# Antibody replacements against an Oryza brachyantha helical domain protein

The target is the bifunctional inhibitor/plant lipid transfer protein/seed storage helical domain-containing protein from Oryza brachyantha.

Target sequence: MIGECKKYEGWPAEPKVEPSEACCAVWQRANIPCLCAGVTEEKEKVWCMEKVVYVAKFCKKPLQPGYQCGSYTVPPVLGQ

Starting Fv, with the heavy (HC) and light (LC) variable domains each numbered sequentially: VH: QVQLQQSGPELVRPGVSVKISCKGSGYTFTSYWMHWVKQSHAESLEWIGVIYPRRQSANYNQKFKDKATMTVDISSSTAYLELARLTSEDSAIYYCAREIIEINGLDYWGQGTLVTVSS VL: DIVMTQTPKFLLVSAGDKVTITCKASQSTSNLFTWYQQKPGQSPKLLIYYASYRYTGVPDRFTGSGYGTDFTFTISTVQAEDLAVYFCQQDGYRSATFGGGTKVEIK

Computed backbone of the complex, before any changes:
């Protein structure tokens, strides 16, 4: 999705890789609605959305539970 | 069973350094972040910083940047806090606490290490 | 740095009373906000995360709410075992800050 974060978003879904400071800095400034507008079912074949959700949490700007990010629905919070 | 076991109490003279350990067990050490927290009295918790074991990097509270050094030894699943040039203001209980990023919370805490700085 | 203002500092209440504690952050923390309980002689324990979600095993009488800068923690019907100091915390990007604590005593 964002160039500095691209190496953390690829299939397969495992392992999750902790993003760099550069990725997190860019994520902190990201316009989430704008980025999510570009997420289609075709793009999900390239971008592993589970990893994108992980990157967002790691960088302390999470995609909120249930948020519709283009074609992708963010899962609920674990344990709720 | 997740446990964070800290090293025992320290009684030290002003001007020296002390190194506190925190051994994690019952979980994958590198999958969780480790925080250090200072408690000077019952109603005073101060965040010292967080260390990311897999990345082996840290973020410090600016107040503690010249006082504290956080390290990890992945092979022993142990986090360390070193406090430099101790003064009476450094007398406190020091906790390690693990963070699960999924819930943004410190779910397990060590038992605390009492540091007493006396002349 | 984010400054956390936690009020009140002290509450003396009777069992069954409602306890309300507030924290105000100097900057928005969104919902990255957490509440802890520390009983005498113990380490802190996680109660509420993401401002409003109860951690595993936390009784229903403990609730949290808020978003941005203003956060509230409530014990609906306080019990004798709830005697503790309660702390709020924001835990954001490269920074975390605890509130000044609230001592709750039951008479």
């Amino acid at each position: 999705m964002i160039g500095e974060c691209k190496k953390y978003e690829g299939w397969p879904a495992e392992p999750k890789v902790e993003p760099s400071e550069a990725c997190c800095a860019v994520w902190q400034r990201a316009n989430i609605p704008c980025l999510c507008a570009g997420v289609t079912e075709e793009k999900e074949k390239v971008w592993c959305m589970e990893k994108v959700v992980y990157v967002a949490k790691f960088c302390k700007k999470p995609l909120q539970p249930g948020y519709q990010c283009g074609s992708y629905t963010v899962p609920p919070v674990l344990g709720q | 069973q997740v446990q964070l076991q800290q090293s025992g109490p320290e009684l030290v003279r002003p001007g020296v350094s002390v190194k506190i350990s925190c051994k994690g067990s019952g979980y994958t050490f590198t999958s969780y972040w480790m925080h250090w927290v200072k408690q000077s009295h019952a109603e005073s918790l101060e965040w010292i910083g967080v260390i990311y074991p897999r990345r082996q990097s840290a973020n410090y509270n600016q107040k503690f940047k010249d006082k504290a050094t956080m390290t990890v030894d992945i092979s022993s699943s142990t986090a360390y806090l070193e406090l430099a040039r101790l003064t009476s203001e450094d007398s406190a209980i020091y906790y390690c606490a693990r963070e699960i990023i999924e819930i943004n919370g410190l779910d397990y805490w060590g038992q605390g290490t009492l540091v007493t700085v006396s002349s | 740095d984010i400054v956390m203002t936690q009020t009140p500092k002290f509450l003396l209440v009777s069992a069954g009373d409602k306890v309300t504690i507030t924290c105000k952050a100097s900057q928005s923390t969104s919902n990255l906000f957490t509440w802890y309980q520390q009983k005498p002689g113990q380490s802190p324990k996680l109660l509420i995360y993401y401002a409003s979600y109860r951690y595993t095993g936390v009784p229903d009488r403990f609730t949290g709410s808020g978003y941005g800068t203003d956060f509230t923690f409530t014990i609906s019907t306080v019990q004798a075992e709830d005697l503790a100091v309660y702390f709020c915390q924001q835990d954001g990007y490269r920074s975390a800050t605890f509130g000044g604590g609230t001592k709750v005593e039951i008479k």

All structures and binding effects here come from computational prediction, and none has been measured.

## HC R55H

The verdict on HC R55H is a large predicted drop in binding. HC Arg55 hydrogen-bonds to the backbone of target Pro19 and lies against target Phe58. Histidine is shorter and probably cannot reach both, and the candidate has no reliable modelled placement on the target. The starting sequence remains the working design.

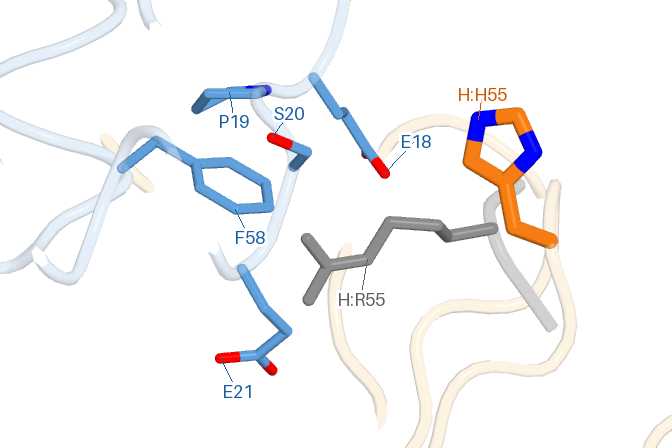
HC R55H laid onto the earlier pose near target Pro19 and Phe58, with the old side chain gray, the new one orange and target residues blue. In every panel, a dashed line is a polar contact in that particular model; only those that persist from model to model count as bonds in the text.

## HC R54P and LC Y49F

HC R54P with LC Y49F is predicted to be very unfavorable for binding. HC Arg54 rests on target Glu18, while the framework residue LC Tyr49 only grazes target Val77, Leu78 and Gln80. No dependable complex emerges afterward. Proline removes a charge and constrains CDR-H2, making it a plausible cause, but the lost tyrosine hydroxyl could also matter. Neither replacement is kept.

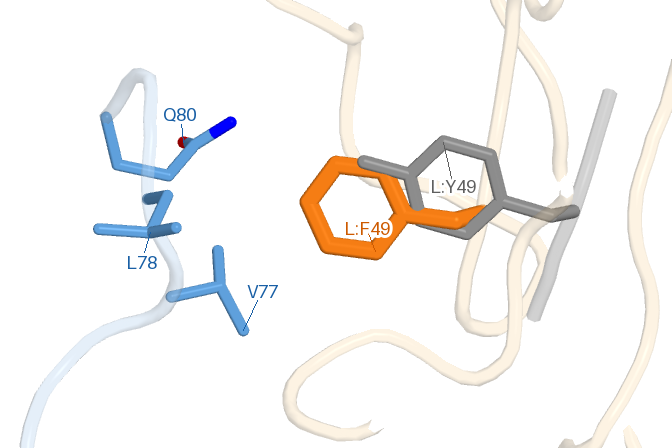
LC Y49F beside target Val77, Leu78 and Gln80.

## HC S57N and HC E102D

Compared with the working design, the binder carrying HC S57N and HC E102D shows a large loss of predicted affinity. HC Ser57 has no steady target contact and HC Glu102 just brushes target Lys57, yet the candidate's binding position becomes uncertain. The contacts don't explain this, and the pair is dropped.

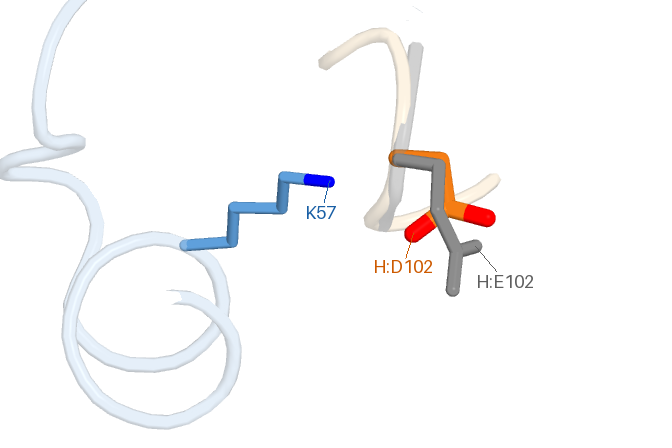
HC E102D near target Lys57.

## HC W33F and LC Y53N

For HC W33F plus LC Y53N, the computed verdict is detrimental. HC Trp33 covers target Phe58 and Lys60, and LC Tyr53 leans on target Gln80. Both replacements shrink a contacting side chain, which may be why the complex cannot be modelled with confidence. Neither goes forward.

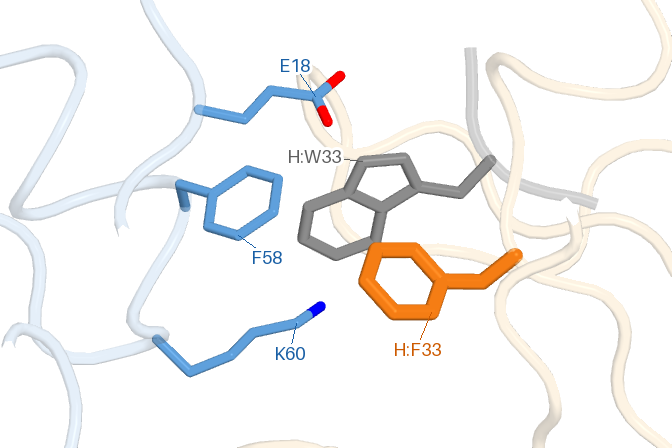
HC W33F with target Glu18, Phe58 and Lys60.

## LC R94M

LC R94M is expected to be highly unfavorable for binding. LC Arg94 in CDR-L3 makes only glancing contact with target Glu21, but the methionine candidate finds no convincing pose. Methionine is long and neutral, so lost attraction to the glutamate is a reasonable guess. Arginine stays.

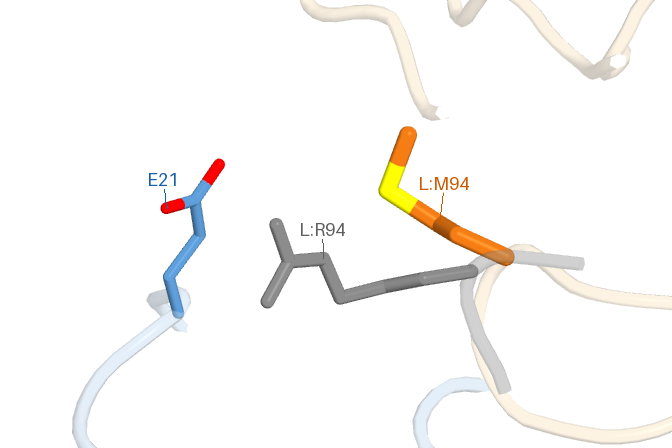
LC R94M next to target Glu21.

## LC L32Q

Relative to the working design, the binder with LC L32Q loses a great deal of predicted affinity. LC Leu32 nestles against target Lys60 and Pro62, whereas the glutamine candidate cannot be placed reliably. A proline ring and a lysine stem offer mostly nonpolar surface, which probably suits leucine better than an amide. Leucine is retained.

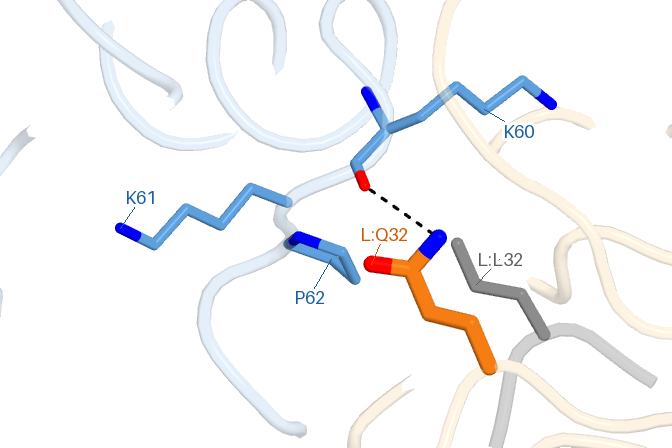
LC L32Q alongside target Lys60, Lys61 and Pro62.

## HC E99K, HC N104F and LC Y93H

The combination of HC E99K, HC N104F and LC Y93H is judged severely detrimental in the prediction. HC Glu99 forms a salt bridge with target Lys60, and HC Asn104 hydrogen-bonds to that same lysine. LC Tyr93 hydrogen-bonds to target Glu21 and touches target Cys24 and Gln28.

The candidate has no trustworthy pose. Reversing a charge beside Lys60 while removing its hydrogen-bond partner looks costly, although the three effects cannot be separated. All are discarded.

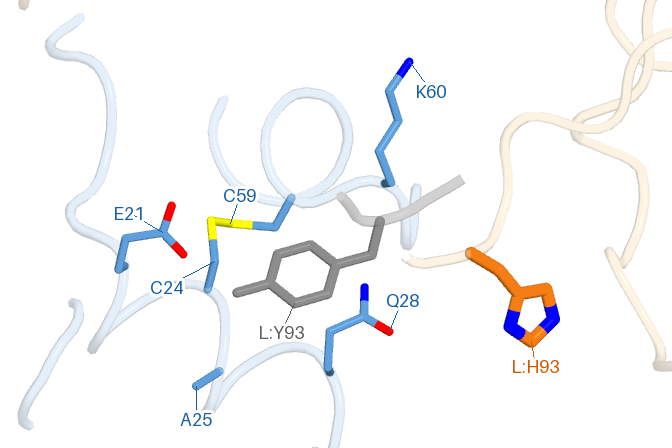
LC Y93H overlaid on the earlier pose among target Glu21, Cys24, Gln28 and Lys60.

## HC W33R and LC T29I

HC W33R with LC T29I is predicted to be strongly favorable for binding. HC Trp33 lies against target Phe58 and Lys60. Arginine keeps contact with Phe58 and adds a hydrogen bond to its backbone, which may outweigh having a positive charge near Lys60. LC position 29 has no steady target contact before or after. The credit cannot be divided from this candidate, which becomes the working design.

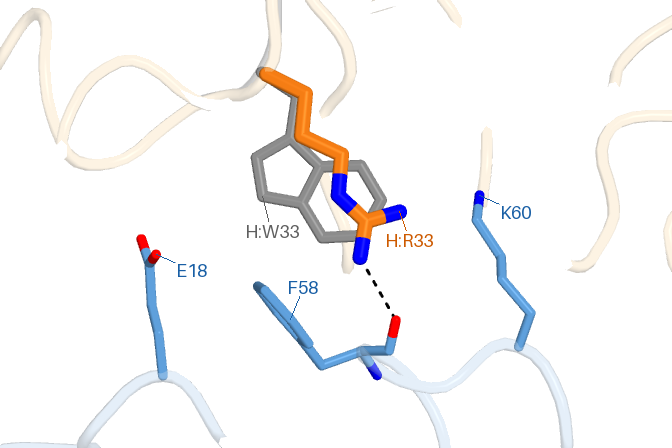
HC W33R with target Glu18, Phe58 and Lys60.

## LC N31F

Against the new working design, the binder carrying LC N31F gains predicted affinity. LC Asn31 hydrogen-bonds to target Gln64, while phenylalanine spreads across target Pro62, Gln64 and Pro65. Prolines pair well with aromatic rings, so broader coverage probably repays the lost bond.

Elsewhere, HC Tyr52 gains a hydrogen bond to target Glu18 and HC Arg55 settles against target Phe58. HC Ile101 loses touch with target Lys57, as does LC Leu32 with target Lys60. The replacement is carried forward.

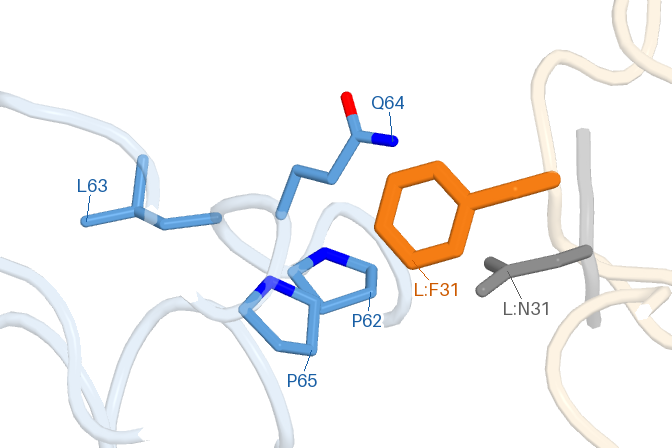
LC N31F against target Pro62, Leu63, Gln64 and Pro65.

## HC S57V

The computed verdict on HC S57V is inconsequential. Neither serine nor valine makes steady contact with the target from this CDR-H2 position, consistent with binding coming out about the same. The working design keeps serine.

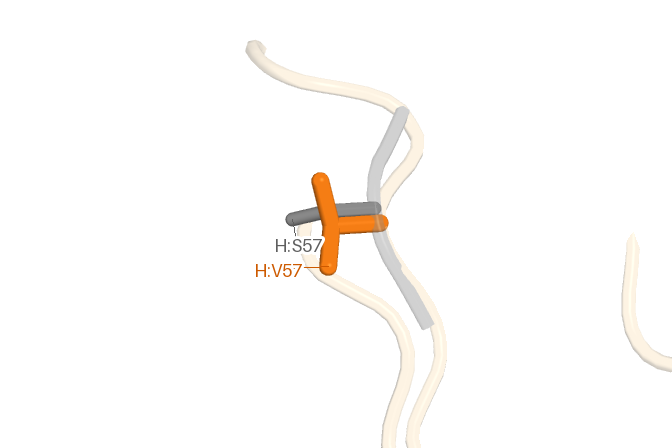
HC S57V, with no target residue close enough to be drawn.

## LC F31H, LC Y53F and LC Y93W

Together, LC F31H, LC Y53F and LC Y93W are very unfavorable for modelled binding. LC His31 touches only target Gln64, giving up both prolines. LC residue 53 shifts from target Val77 to Gln80. LC Trp93 keeps the tyrosine's contacts with target Cys24, Gln28 and Lys60 and adds Cys59.

Uncovering the prolines is a plausible cost, but the bulkier tryptophan or the missing hydroxyls may contribute. The set is rejected.

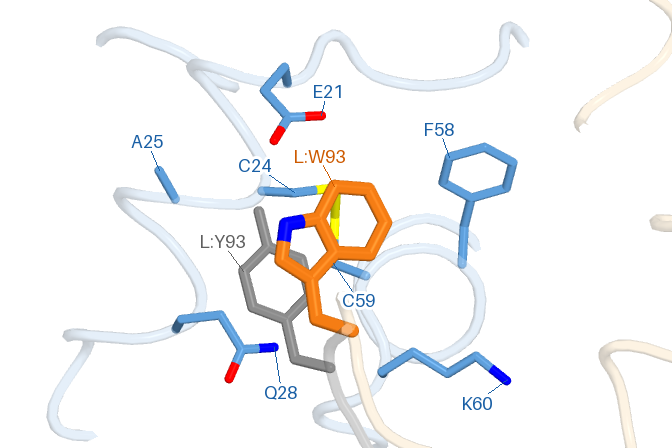
LC Y93W near target Cys24, Gln28, Cys59 and Lys60.

## LC S30D and LC R94P

In comparison to the working design, the binder with LC S30D and LC R94P has lower predicted affinity. LC position 30 makes no steady contact either way. LC Arg94 by now forms a salt bridge with target Glu21, which proline cannot supply. HC Tyr52 and HC Arg55 also lose their hydrogen bonds to target Glu18, though CDR-H3 gains contact with target Lys57.

As with methionine earlier, the result suggests that LC position 94 benefits from a positive charge. Neither replacement is adopted.

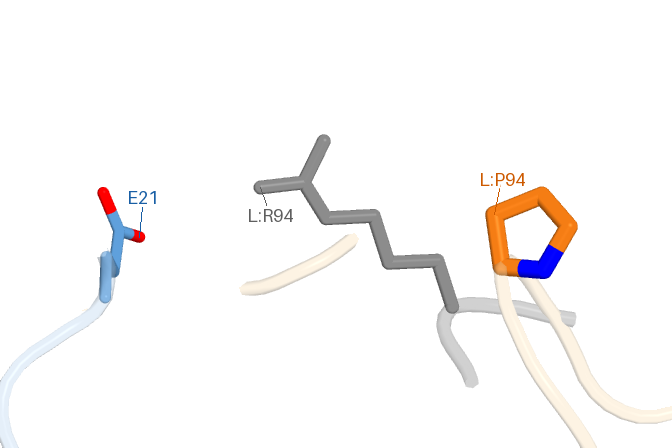
LC R94P next to target Glu21.

## LC L32V, LC Y49V and LC Y50V

The prediction for LC L32V, LC Y49V and LC Y50V together is a heavy setback. LC Val32 still reaches target Pro62, but LC Val49 only skims target Val77, where tyrosine sat snugly. LC Val50 keeps Val77 and loses target Pro62 and Pro65. HC Tyr52 and HC Arg54 also lose contact with target Glu18.

Valine is hydrophobic but probably too short to span this patch as the tyrosines do. The working design is unchanged.

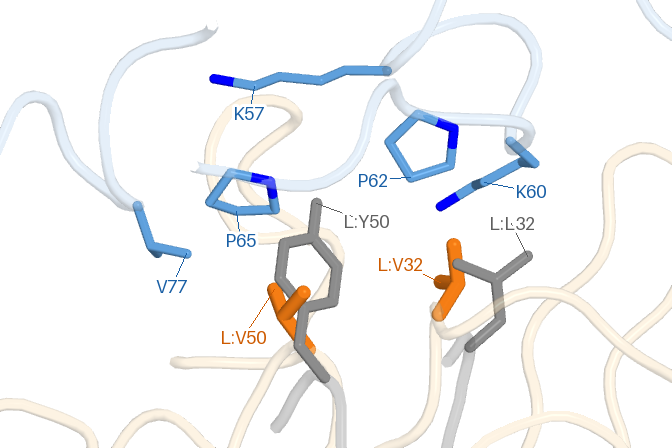
LC Y50V and LC L32V near target Pro62, Pro65 and Val77.

## HC R33W

HC R33W is unfavorable for predicted binding. The restored tryptophan rests on target Phe58 but lacks arginine's hydrogen bond to its backbone, and HC Ile101 loses contact with target Tyr54. Since LC Ile29 is still present, this isolates a benefit from arginine despite the nearby target Lys60. It leaves open whether LC Ile29 helps too. Both stay.

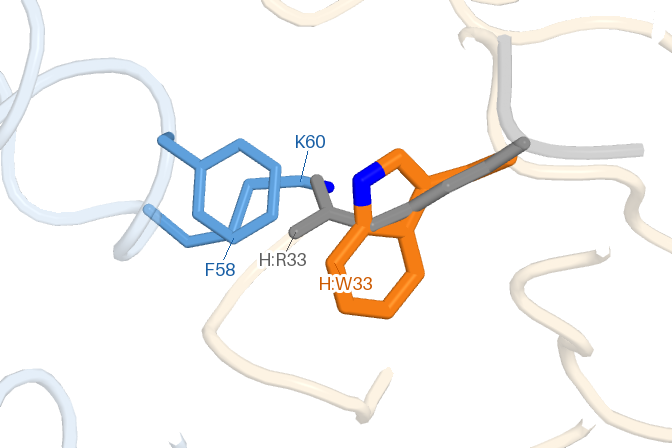
HC R33W beside target Phe58 and Lys60.

## HC I100N, HC E102D and LC F33L

Set against the working design, the binder carrying HC I100N, HC E102D and LC F33L shows a gain in predicted affinity. HC Asn100 grazes target Gln80, where isoleucine had no steady contact. HC Asp102 turns a marginal contact with target Lys57 into a salt bridge. LC position 33 stays off the interface.

HC Arg33 and HC Glu99 also close up against target Lys60, and HC Ile101 regains target Lys57. The salt bridge is a tempting explanation, but this candidate cannot single it out. All three replacements enter the working design.

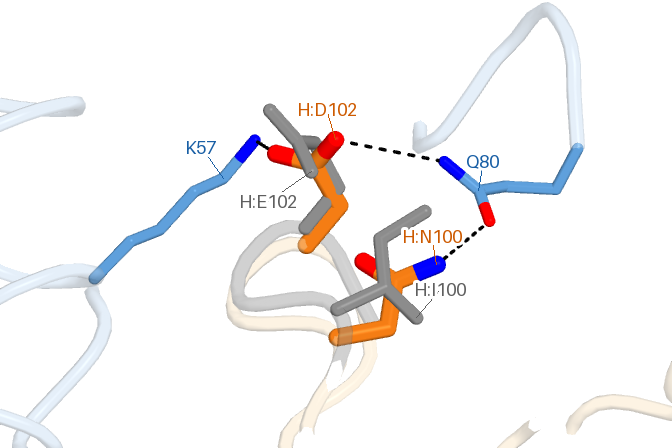
HC E102D and HC I100N with target Lys57 and Gln80.

## HC R33A, HC I101A and LC F31E

For HC R33A, HC I101A and LC F31E combined, the modelled verdict is strongly detrimental. HC Ala33 loses all of arginine's contacts. HC Ala101 touches only target Phe58, where isoleucine also covered target Tyr54 and Lys57. LC Glu31 trades coverage of target Pro62 through Pro65 for a hydrogen bond to Gln64.

The hydrogen bonds from CDR-H2 to target Glu18 disappear as well. Any of these losses could matter, and the candidate is set aside.

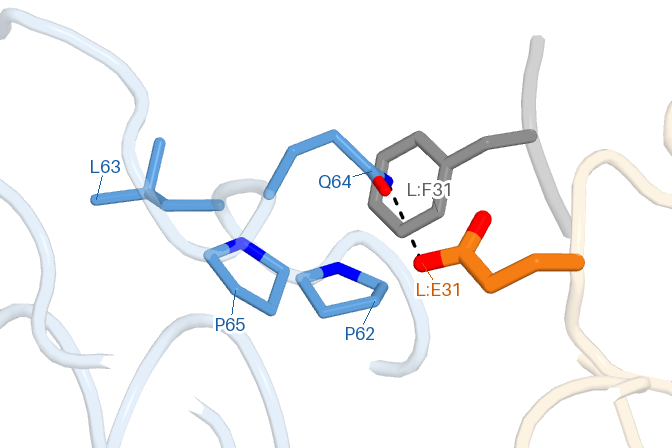
LC F31E by target Pro62, Leu63, Gln64 and Pro65.

## HC R54I

HC R54I is expected to be unfavorable for binding. HC Arg54 both touches target Glu18 and forms a salt bridge with it, and isoleucine preserves only the touch. HC Tyr52 and HC Arg55 lose their hydrogen bonds to Glu18 too, suggesting that the charge pair helps hold the loop against this residue. Arginine is kept.

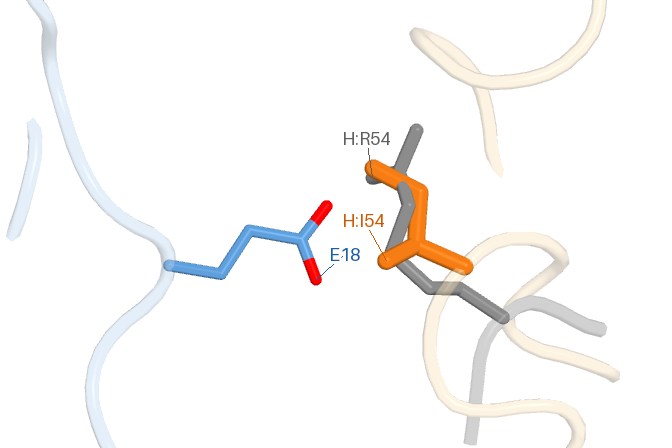
HC R54I next to target Glu18.

## HC N100I and HC D102E

Compared with the working design, the binder with HC N100I and HC D102E shows essentially no change in predicted affinity. HC Ile100 gives up the faint contact with target Gln80, and HC Glu102 merely brushes target Lys57 and Val77, losing the salt bridge.

Undoing both replacements costs little, which points to LC F33L as the likely source of the earlier gain. That residue has no steady target contact, so its effect would be indirect, perhaps through the shape of CDR-L1. The working design stays as it is.

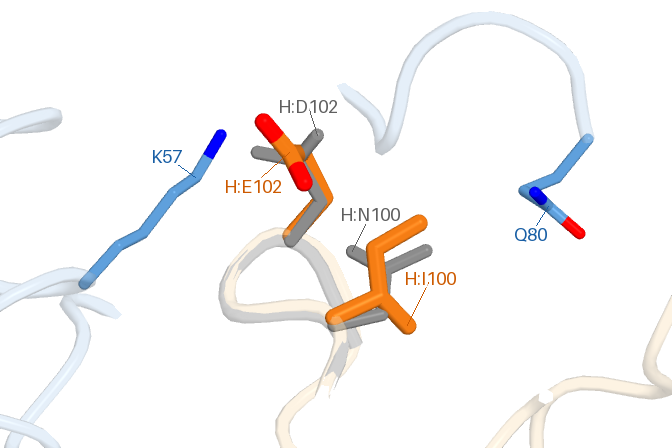
HC D102E and HC N100I with target Lys57 and Gln80.

## What this target wants from a binder

The best design carries HC W33R, I100N and E102D with LC T29I, N31F and F33L. It is predicted to bind far better than the start, with a confidently modelled interface.

Final sequence: VH: QVQLQQSGPELVRPGVSVKISCKGSGYTFTSYRMHWVKQSHAESLEWIGVIYPRRQSANYNQKFKDKATMTVDISSSTAYLELARLTSEDSAIYYCARENIDINGLDYWGQGTLVTVSS VL: DIVMTQTPKFLLVSAGDKVTITCKASQSISFLLTWYQQKPGQSPKLLIYYASYRYTGVPDRFTGSGYGTDFTFTISTVQAEDLAVYFCQQDGYRSATFGGGTKVEIK

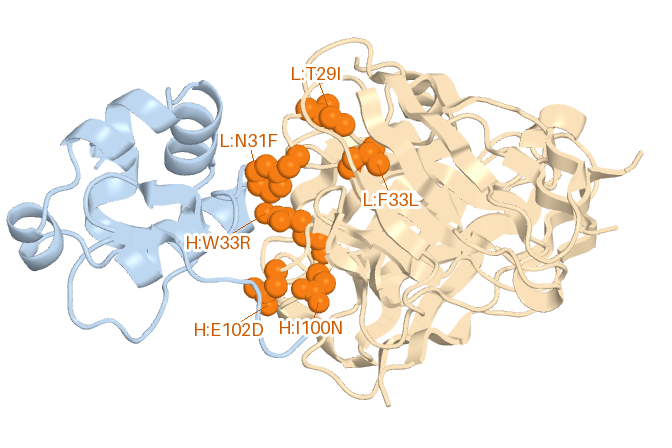
The final complex, with the target pale blue, the binder pale orange and side chains that differ from the start as orange spheres.

The predictions favor arginines at HC 54, HC 55 and LC 94, facing the target's acidic stretch from Glu18 to Glu21, with HC Tyr52 adding a hydrogen bond. They also favor arginine at HC 33, where it reaches the backbone of target Phe58. Target Lys60 sits among HC Glu99, HC Asn104 and LC Asp91, which argues for acidic or hydrogen-bond-accepting side chains there, although these were never varied alone.

The nonpolar surfaces appear to want broad coverage. LC Phe31, Leu32, Tyr49 and Tyr50 together cover target Pro62, Pro65 and Val77. HC Ile101 meets target Tyr54 and Phe58, and LC Tyr93 lies against target Cys24 and Gln28.

The predictions discourage removing those arginines, shrinking the large contacting side chains, or putting polar residues at LC 31 and 32. They tolerate valine at HC 57 and either tested pairing at HC 100 and 102, and they appear to favor leucine just off the interface at LC 33.